# Minibinder edits against a bacterial cyclic nucleotide-binding protein

A cysteine sits amid the hydrophobic helical surface that forms the site on this target, a bacterial cyclic nucleotide-binding protein. Tyrosines line one end of the site and arginines the other. All structures here are modelled, and the outcomes are predicted from those models, not measured.

Target sequence: MKDEADLLEWLPSIAIFGGLEPATLKRIVALLGEHRIDPDEEICKQGEAGRAMFLVREGEVLVCRDTEEGRRVKMVRLGPGEFFGEMTLIDIQKRSATVVAAKPSLLFSLGNRDLYKLYMEDVAGYVMVLQNICRELSRRLRVTNKRLQDLATEVDEDDGRTLIRPAIKRL

Starting binder: GPDSDRAFERFQRELREFFERHGDEAEDEDEFFDALIDFLSSFLDNNPNLSPKLREAIELLIAFLREEKEQ

Computed backbone of the complex, before any changes:
Amino acid sequence: MKDEADLLEWLPSIAIFGGLEPATLKRIVALLGEHRIDPDEEICKQGEAGRAMFLVREGEVLVCRDTEEGRRVKMVRLGPGEFFGEMTLIDIQKRSATVVAAKPSLLFSLGNRDLYKLYMEDVAGYVMVLQNICRELSRRLRVTNKRLQDLATEVDEDDGRTLIRPAIKRL
Amino acid sequence: GPDSDRAFERFQRELREFFERHGDEAEDEDEFFDALIDFLSSFLDNNPNLSPKLREAIELLIAFLREEKEQ
């Protein structure tokens, strides 16, 4: 890792790495993989096994869903300080979306195996990361549930002619 | 050892399964954390022979989640 001091300063600003002791942060920085991605390169492909999460340090990525008809739907843009794939830290999962770089990008990865190494070396650090993931998932549930409630209210107020069944159950 | 590795993998798989089940059903943060604490406690009860390290990790997580609710 070339820029350890920069990463140590930056990492605590990311939700799942907040509140960590300096020694834990050093361990995590040592585990991060560095990825420089050209525009239009795929970082993740929908349907493939996911083994790592990614942090966006520079640039921009697009999260896309490919439909069965072969169309690509752009869902969200992620920029510096944002992340994706954090559930794969807990267990290997199929990617639910394709992620591509929109411009030259610098990403850092943390894999499921890396989290196992943290567990073995720094159990308190592992527990804190896991708690932060739990908190982030809880936060996302609240946002999703509120949005579903808002849509249901709007449909009732619009005389009920529009049927809305969001396909996304959680983010 | 190998038995510790299997228990850790089982814990992670069951935790992921917990998140998948409760990702659509929890109404608020307190309900989610209550369910998570119940899951973790049940895991300890159902696995009395866990390695000391994994037991410590799960007990610490429960403690942190309870402290979080007090705030």
């Amino acid at each position: 890792m070339k820029d350890e001091a920069d990463l140590l300063e930056w990492l605590p600003s990311i939700a799942i790495f907040g509140g960590l002791e300096p020694a834990t942060l050093k361990r995590i920085v040592a585990l991060l993989g560095e990825h420089r991605i050209d525009p239009d390169e795929e970082i993740c492909k929908q349907g493939e096994a996911g083994r790592a999460m990614f942090l966006v340090r520079e640039g921009e990525v697009l999260v896309c869903r490919d439909t069965e008809e072969g169309r690509r739907v752009k869902m969200v843009r992620l920029g510096p300080g944002e992340f994706f794939g954090e559930m794969t830290l807990i267990d290997i999962q199929k990617r639910s979306a394709t992620v591509v770089a929109a411009k030259p990008s610098l990403l850092f990865s943390l894999g499921n195996r890396d989290l196992y190494k943290l567990y073995m070396e720094d159990v308190a650090g592992y527990v804190m990361v896991l708690q932060n993931i739990c908190r982030e998932l809880s936060r996302r549930l609240r946002v999703t549930n509120k949005r579903l409630q808002d849509l249901a209210t709007e449909v009732d107020e619009d005389d009920g002619r529009t049927l809305i069944r969001p396909a996304i159950k959680r983010l | 050892g190998p038995d510790s590795d299997r228990a850790f993998e089982r814990f992670q798989r069951e935790l992921r399964e917990f998140f998948e089940r409760h990702g659509d059903e929890a109404e608020d943060e307190d309900e989610f954390f209550d369910a998570l604490i119940d899951f973790l406690s049940s895991f300890l009860d159902n696995n009395p022979n866990l390695s000391p390290k994994l037991r410590e990790a799960i007990e610490l997580l429960i403690a942190f989640l309870r402290e979080e609710k007090e705030q």

The binder has three helices and 71 residues, so every residue numbered above 71 is the target's. Each mutant is made from the template, meaning the best design so far.

Mutant 1. The edits are F to Q at position 32, in helix 2, and E to A at position 68, in helix 3. F32 rests against L141, and E68 forms a salt bridge with R135. Once both are introduced, the predicted interaction weakens greatly, and the template stays. The mutant finds no reliable placement, perhaps because a hydrophobic contact and a charge pair disappear together.

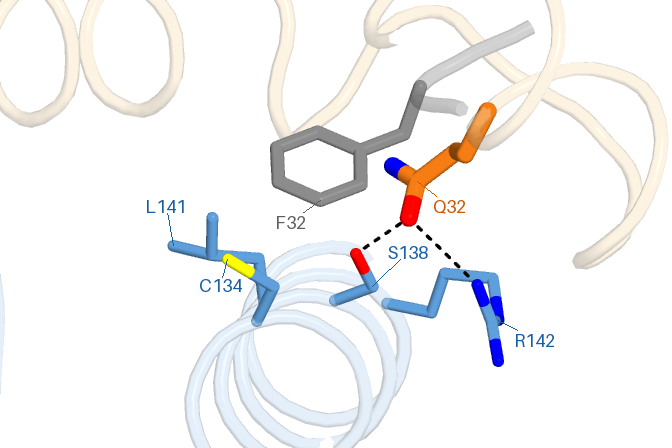
F to Q at position 32 near C134, S138 and L141, with the old side chain gray, the new one orange and target residues blue. Throughout, dashed lines are the polar contacts of just the one model drawn; a bond that most other predictions lack is treated as absent in the text.

Mutant 2. This combines L to A at position 15, R to Y at 16 and L to F at 36. In helix 1, L15 touches I90 and L130, while R16 pairs with D91 and touches Q93. In helix 2, L36 meets C134. Computed binding is weaker, so the edits are dropped. A15 only grazes I90, Y16 contacts M87, D91 and Q93 without a salt bridge, and F36 still meets C134. Lost packing and lost charge may both matter.

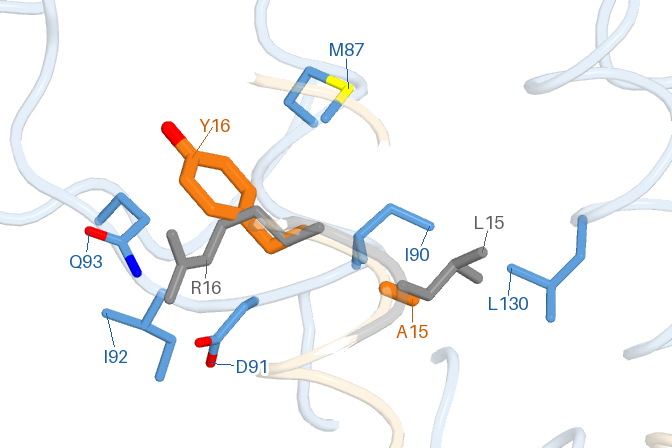
R to Y at position 16 and L to A at 15, with I90, D91, Q93 and L130.

Mutant 3. The edit is E to W at position 29, in helix 2, where the glutamate touches S138 and forms a salt bridge with R142. Predicted affinity declines steeply from the template, which is retained. No dependable bound arrangement emerges, suggesting that a bulky, neutral ring cannot replace the acid beside this arginine.

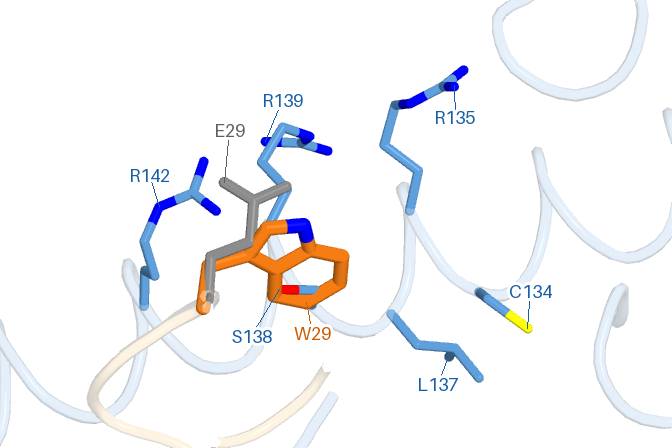
E to W at position 29, overlaid on the template's pose near S138 and R142.

Mutant 4. Helix 1 receives F to A at position 19 and G to Q at 23. F19 lies against M87, I90, C134 and L137, while G23 brushes L141 and R170. This variant is predicted to perform worse than the template and is set aside. A19 scarcely reaches M87 and L137, and Q23 only skims L137. Removing the ring probably leaves the hydrophobic patch underfilled, though neither edit is tested alone.

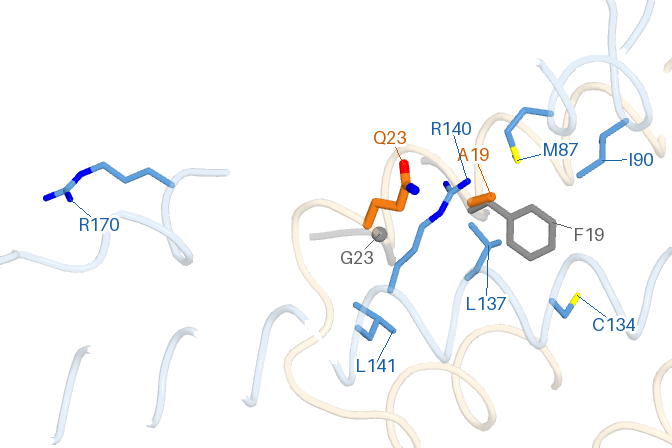
F to A at position 19 and G to Q at 23, with M87, I90, C134 and L137.

Mutant 5. The binder is altered by K to R at position 53, in helix 3. K53 touches Y119, M120 and V123 and hydrogen bonds to the M120 backbone. The modelled grip is thereby tightened, and this becomes the template. R53 keeps the same contacts, so they do not explain the gain. Elsewhere, E68 adds a hydrogen bond to Q131, while E29 and F32 lose some packing.

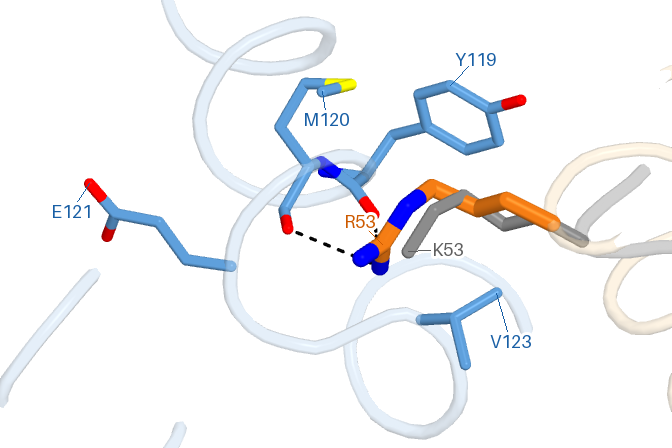
K to R at position 53, beside Y119, M120 and V123.

Mutant 6. The edits are F to M at position 8, in helix 1, and A to Y at 57, in helix 3. F8 nestles among Y116, Y119 and Y126, and A57 also touches Y126. With both introduced, the computed interaction weakens sharply, and neither is kept. The model cannot place this mutant with confidence. Methionine may fit the aromatic cluster poorly, or tyrosine may crowd a space sized for alanine.

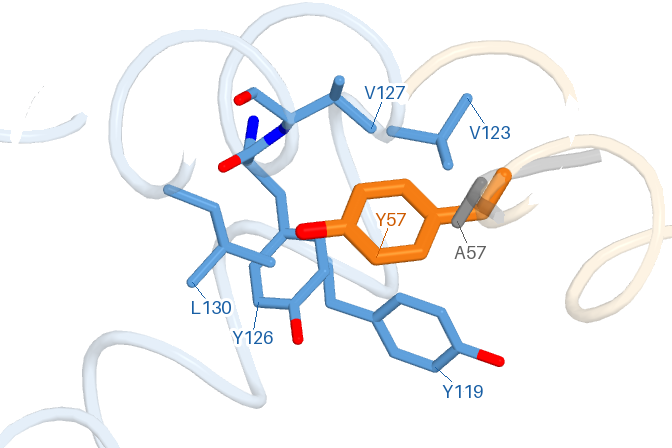
A to Y at position 57, overlaid on the template's pose near Y119, Y126 and V127.

Mutant 7. This pairs R to V at position 13, in helix 1, with E to Q at 27, in the following loop. R13 grazes D91, and E27 grazes N145. Computed binding is weaker, leaving the template unchanged. V13 remains marginal, and the Q27 backbone hydrogen bonds to N145. Helix 2 gains some packing while E68 loses its bond to Q131, so the contacts offer no clear cause.

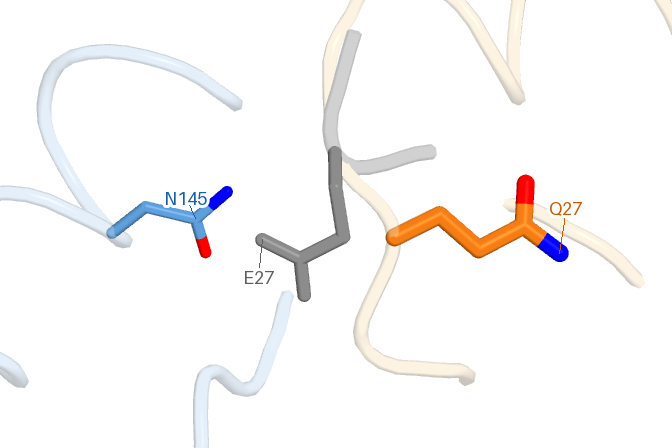
E to Q at position 27, beside N145.

Mutant 8. Helix 1 takes Q to N at position 12 and E to D at 20. Q12 touches I90 and hydrogen bonds to its backbone, while E20 just reaches Q93. Predicted affinity improves over the template, and both edits carry forward. The shorter side chains keep those contacts, E27 bonds to N145 through its backbone, and E29 and F32 gain packing against R142 and L137, respectively. The shortening may let the binder settle more snugly.

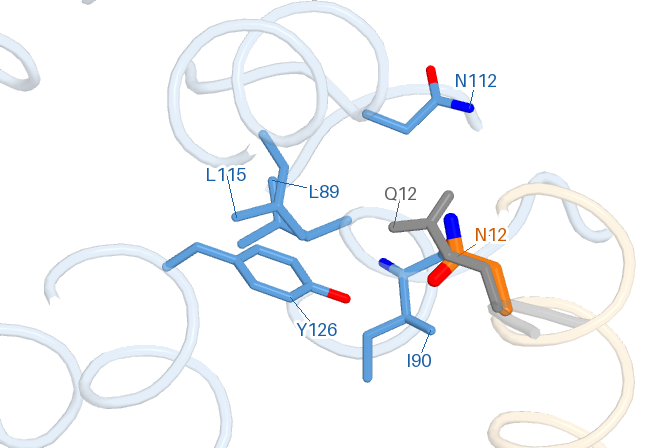
Q to N at position 12, with I90, L115 and Y126.

Mutant 9. The edits are F to L at position 32 and E to M at 68. F32 now touches L137 and L141, and E68 pairs with R135. The variant is expected to perform worse than the template and is discarded. M68 lies against R135, but L32 makes no lasting contact, and L36 and L61 lose C134 and L130, respectively. Although N12 gains a bond to Y126, leucine may be too small to sustain the surrounding packing.

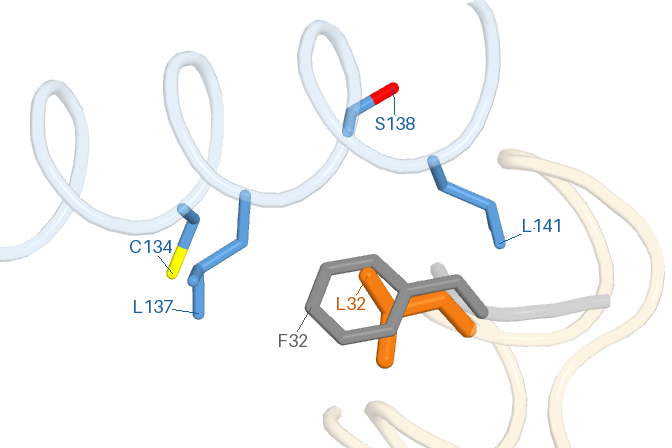
F to L at position 32, with C134, L137 and L141.

Mutant 10. The binder is altered by S to E at position 4, in helix 1, and F to A at 64, in helix 3. S4 has no stable target contact, whereas F64 touches V127, M128 and Q131. The predicted grip tightens, giving a new template. E4 leans on Y119 and hydrogen bonds to it, while A64 retains only Q131. The new bond may contribute, and the ring at 64 appears dispensable.

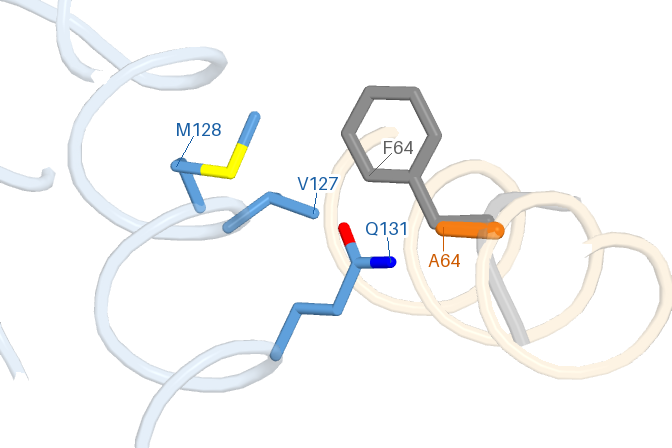
F to A at position 64, with V127, M128 and Q131.

Mutant 11. Late in helix 1 come H to L at position 22 and G to M at 23. H22 has no consistent target partner, and G23 skims L141. Once these are introduced, the modelled interaction strengthens, and both join the template. L22 stays off the interface, M23 covers L137 and L141, and F32 trades L141 for C134. Methionine plausibly fills a hydrophobic gap, and either edit could stabilize the helix.

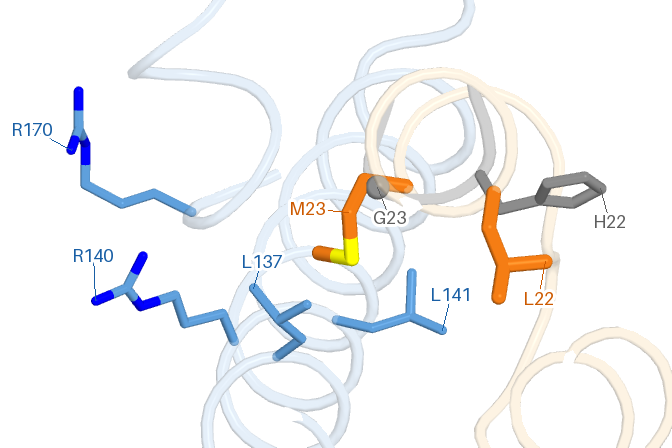
G to M at position 23 and H to L at 22, with L137, L141 and R170.

Mutant 12. This combines N to W at position 12 with E to H at 29. N12 hydrogen bonds to Y126 and the I90 backbone, while E29 bonds to S138 and pairs with R142. Computed binding is much weaker, and the template stands. W12 touches I90, Y126 and L130 and keeps the Y126 bond, but loses the backbone bond. H29 holds only S138, and A57 parts from Y126. Added bulk apparently cannot repay the lost polar interactions.

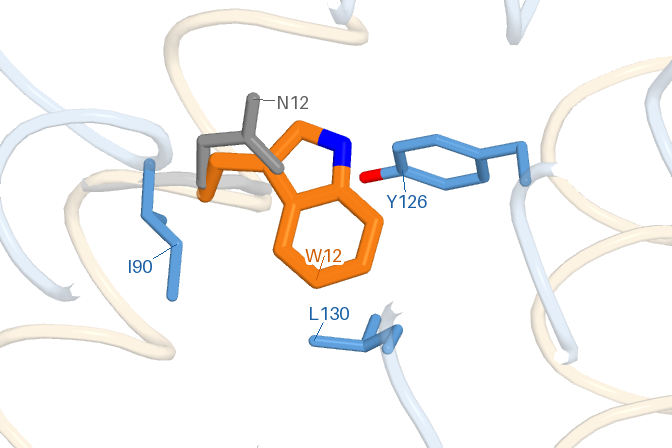
N to W at position 12, with I90, Y126 and L130.

Mutant 13. The sole edit is E to M at position 68, where the glutamate bonds to Q131 and pairs with R135. Predicted affinity shows no real departure from the template, so E68 stays. M68 rests along R135, and D20 gains a hydrogen bond to Q93. This salt bridge seems optional, which points toward position 32 as the likelier cause in mutants 1 and 9, although their templates differ.

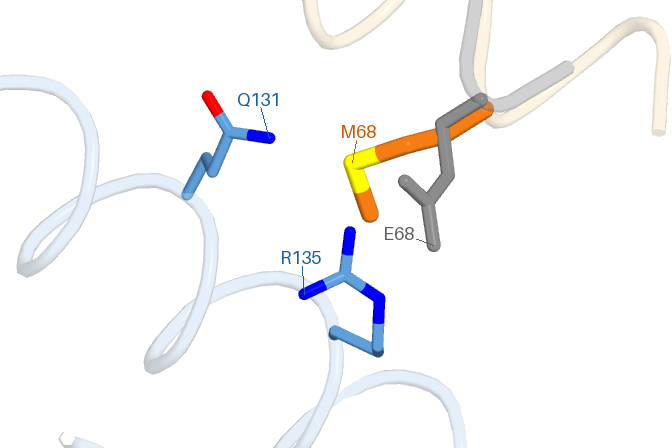
E to M at position 68, with Q131 and R135.

Mutant 14. The edits are D to Y at position 5, N to Y at 12 and R to M at 53. Their old residues all form hydrogen bonds: D5, early in helix 1, to Y116, N12 to I90 and Y126, and R53 to the Y119 and M120 backbones. This variant is predicted to perform far worse than the template and is dropped. Y5 still contacts Y116, bonding through its own backbone. Y12 merely touches Y126, and M53 touches Y119 and M120. The lost side-chain hydrogen bonds are a likely shared cause.

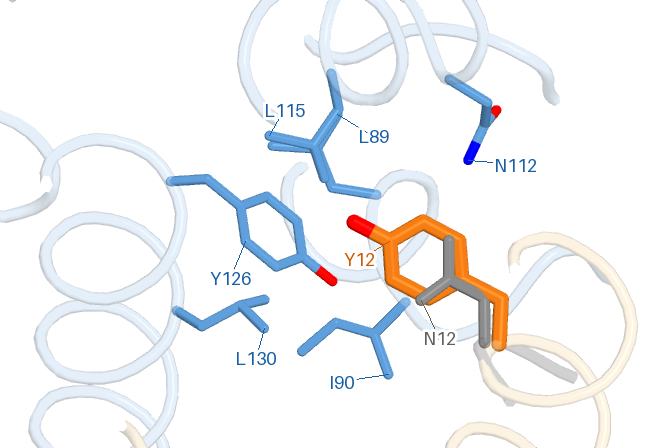
N to Y at position 12, with I90, L115 and Y126.

Mutant 15. The binder is altered by F to H at position 33, in helix 2, where the ring touches S138. Its modelled grip stays about as it was, and the template is kept. H33 has no persistent target contact, and the binder's L65 loses C134, suggesting that neither contact contributes much.

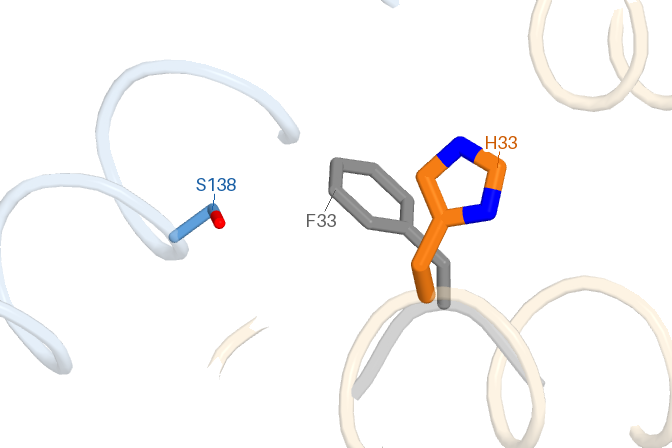
F to H at position 33, beside S138.

Mutant 16. This combines G to S at position 1, F to L at 19 and L to M at 54. The terminal G1 brushes Y116, and F19 touches M87, I90, C134 and L137. In helix 3, L54 touches Y119 and bonds to it through its backbone. With these introduced, the predicted interaction strengthens, and all are kept. S1 and M54 preserve the old contacts, and L19 retains M87 and L137. E4 gains M120, R16 gains I90, and the D5 backbone bonds to Y116. Leucine, unlike alanine, may fill the patch while letting helix 1 settle, but no edit is isolated.

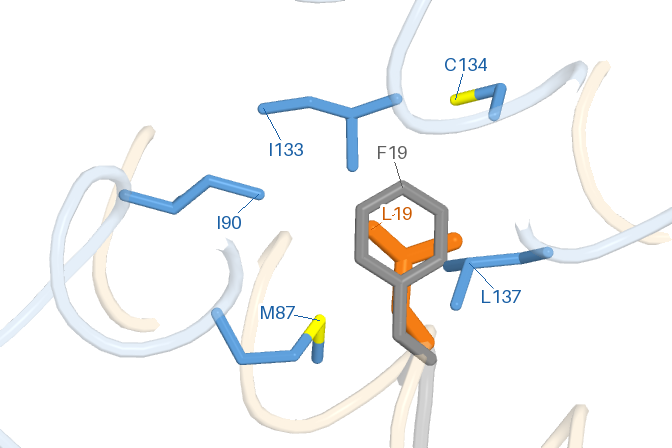
F to L at position 19, with M87, I90, C134 and L137.

Mutant 16 is the best design overall and also carries the edits of mutants 5, 8, 10 and 11. It is predicted to bind far better than the start, with a confidently modelled interface.

Final binder: SPDEDRAFERFNRELREFLDRLMDEAEDEDEFFDALIDFLSSFLDNNPNLSPRMREAIELLIAALREEKEQ

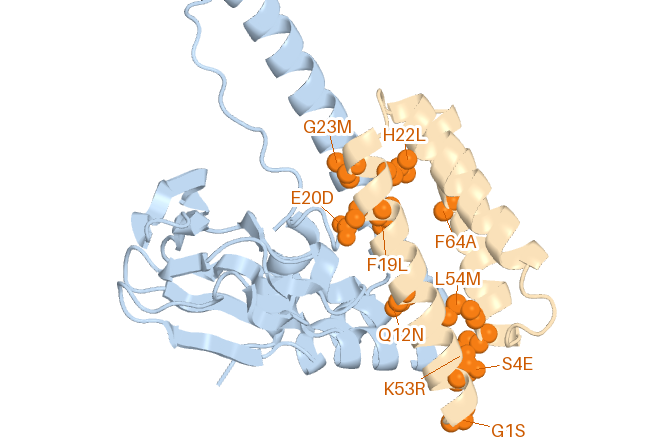
The final complex, with the target pale blue, the binder pale orange and side chains that differ from the start as orange spheres.

The predictions favor hydrophobic coverage along the site: F8 among the tyrosines, L15 against L130, leucine at 19 and methionine at 23 around L137, and F32 beside C134. Around this core, they favor a compact amide at 12 for the I90 backbone, arginine at 53 for the M120 backbone, and glutamate at 29 for R142. E4 beside Y119 and R16 opposite D91 also appear useful, while positions 33, 64 and 68 seem more tolerant.

The predictions disfavor designs with large rings at 12, 29 or 57, alanine at 15 or 19, or no phenylalanine at 8 or 32. Among these preferences, only those at 29 and 53 rest on single edits, and the others are inferred from combinations.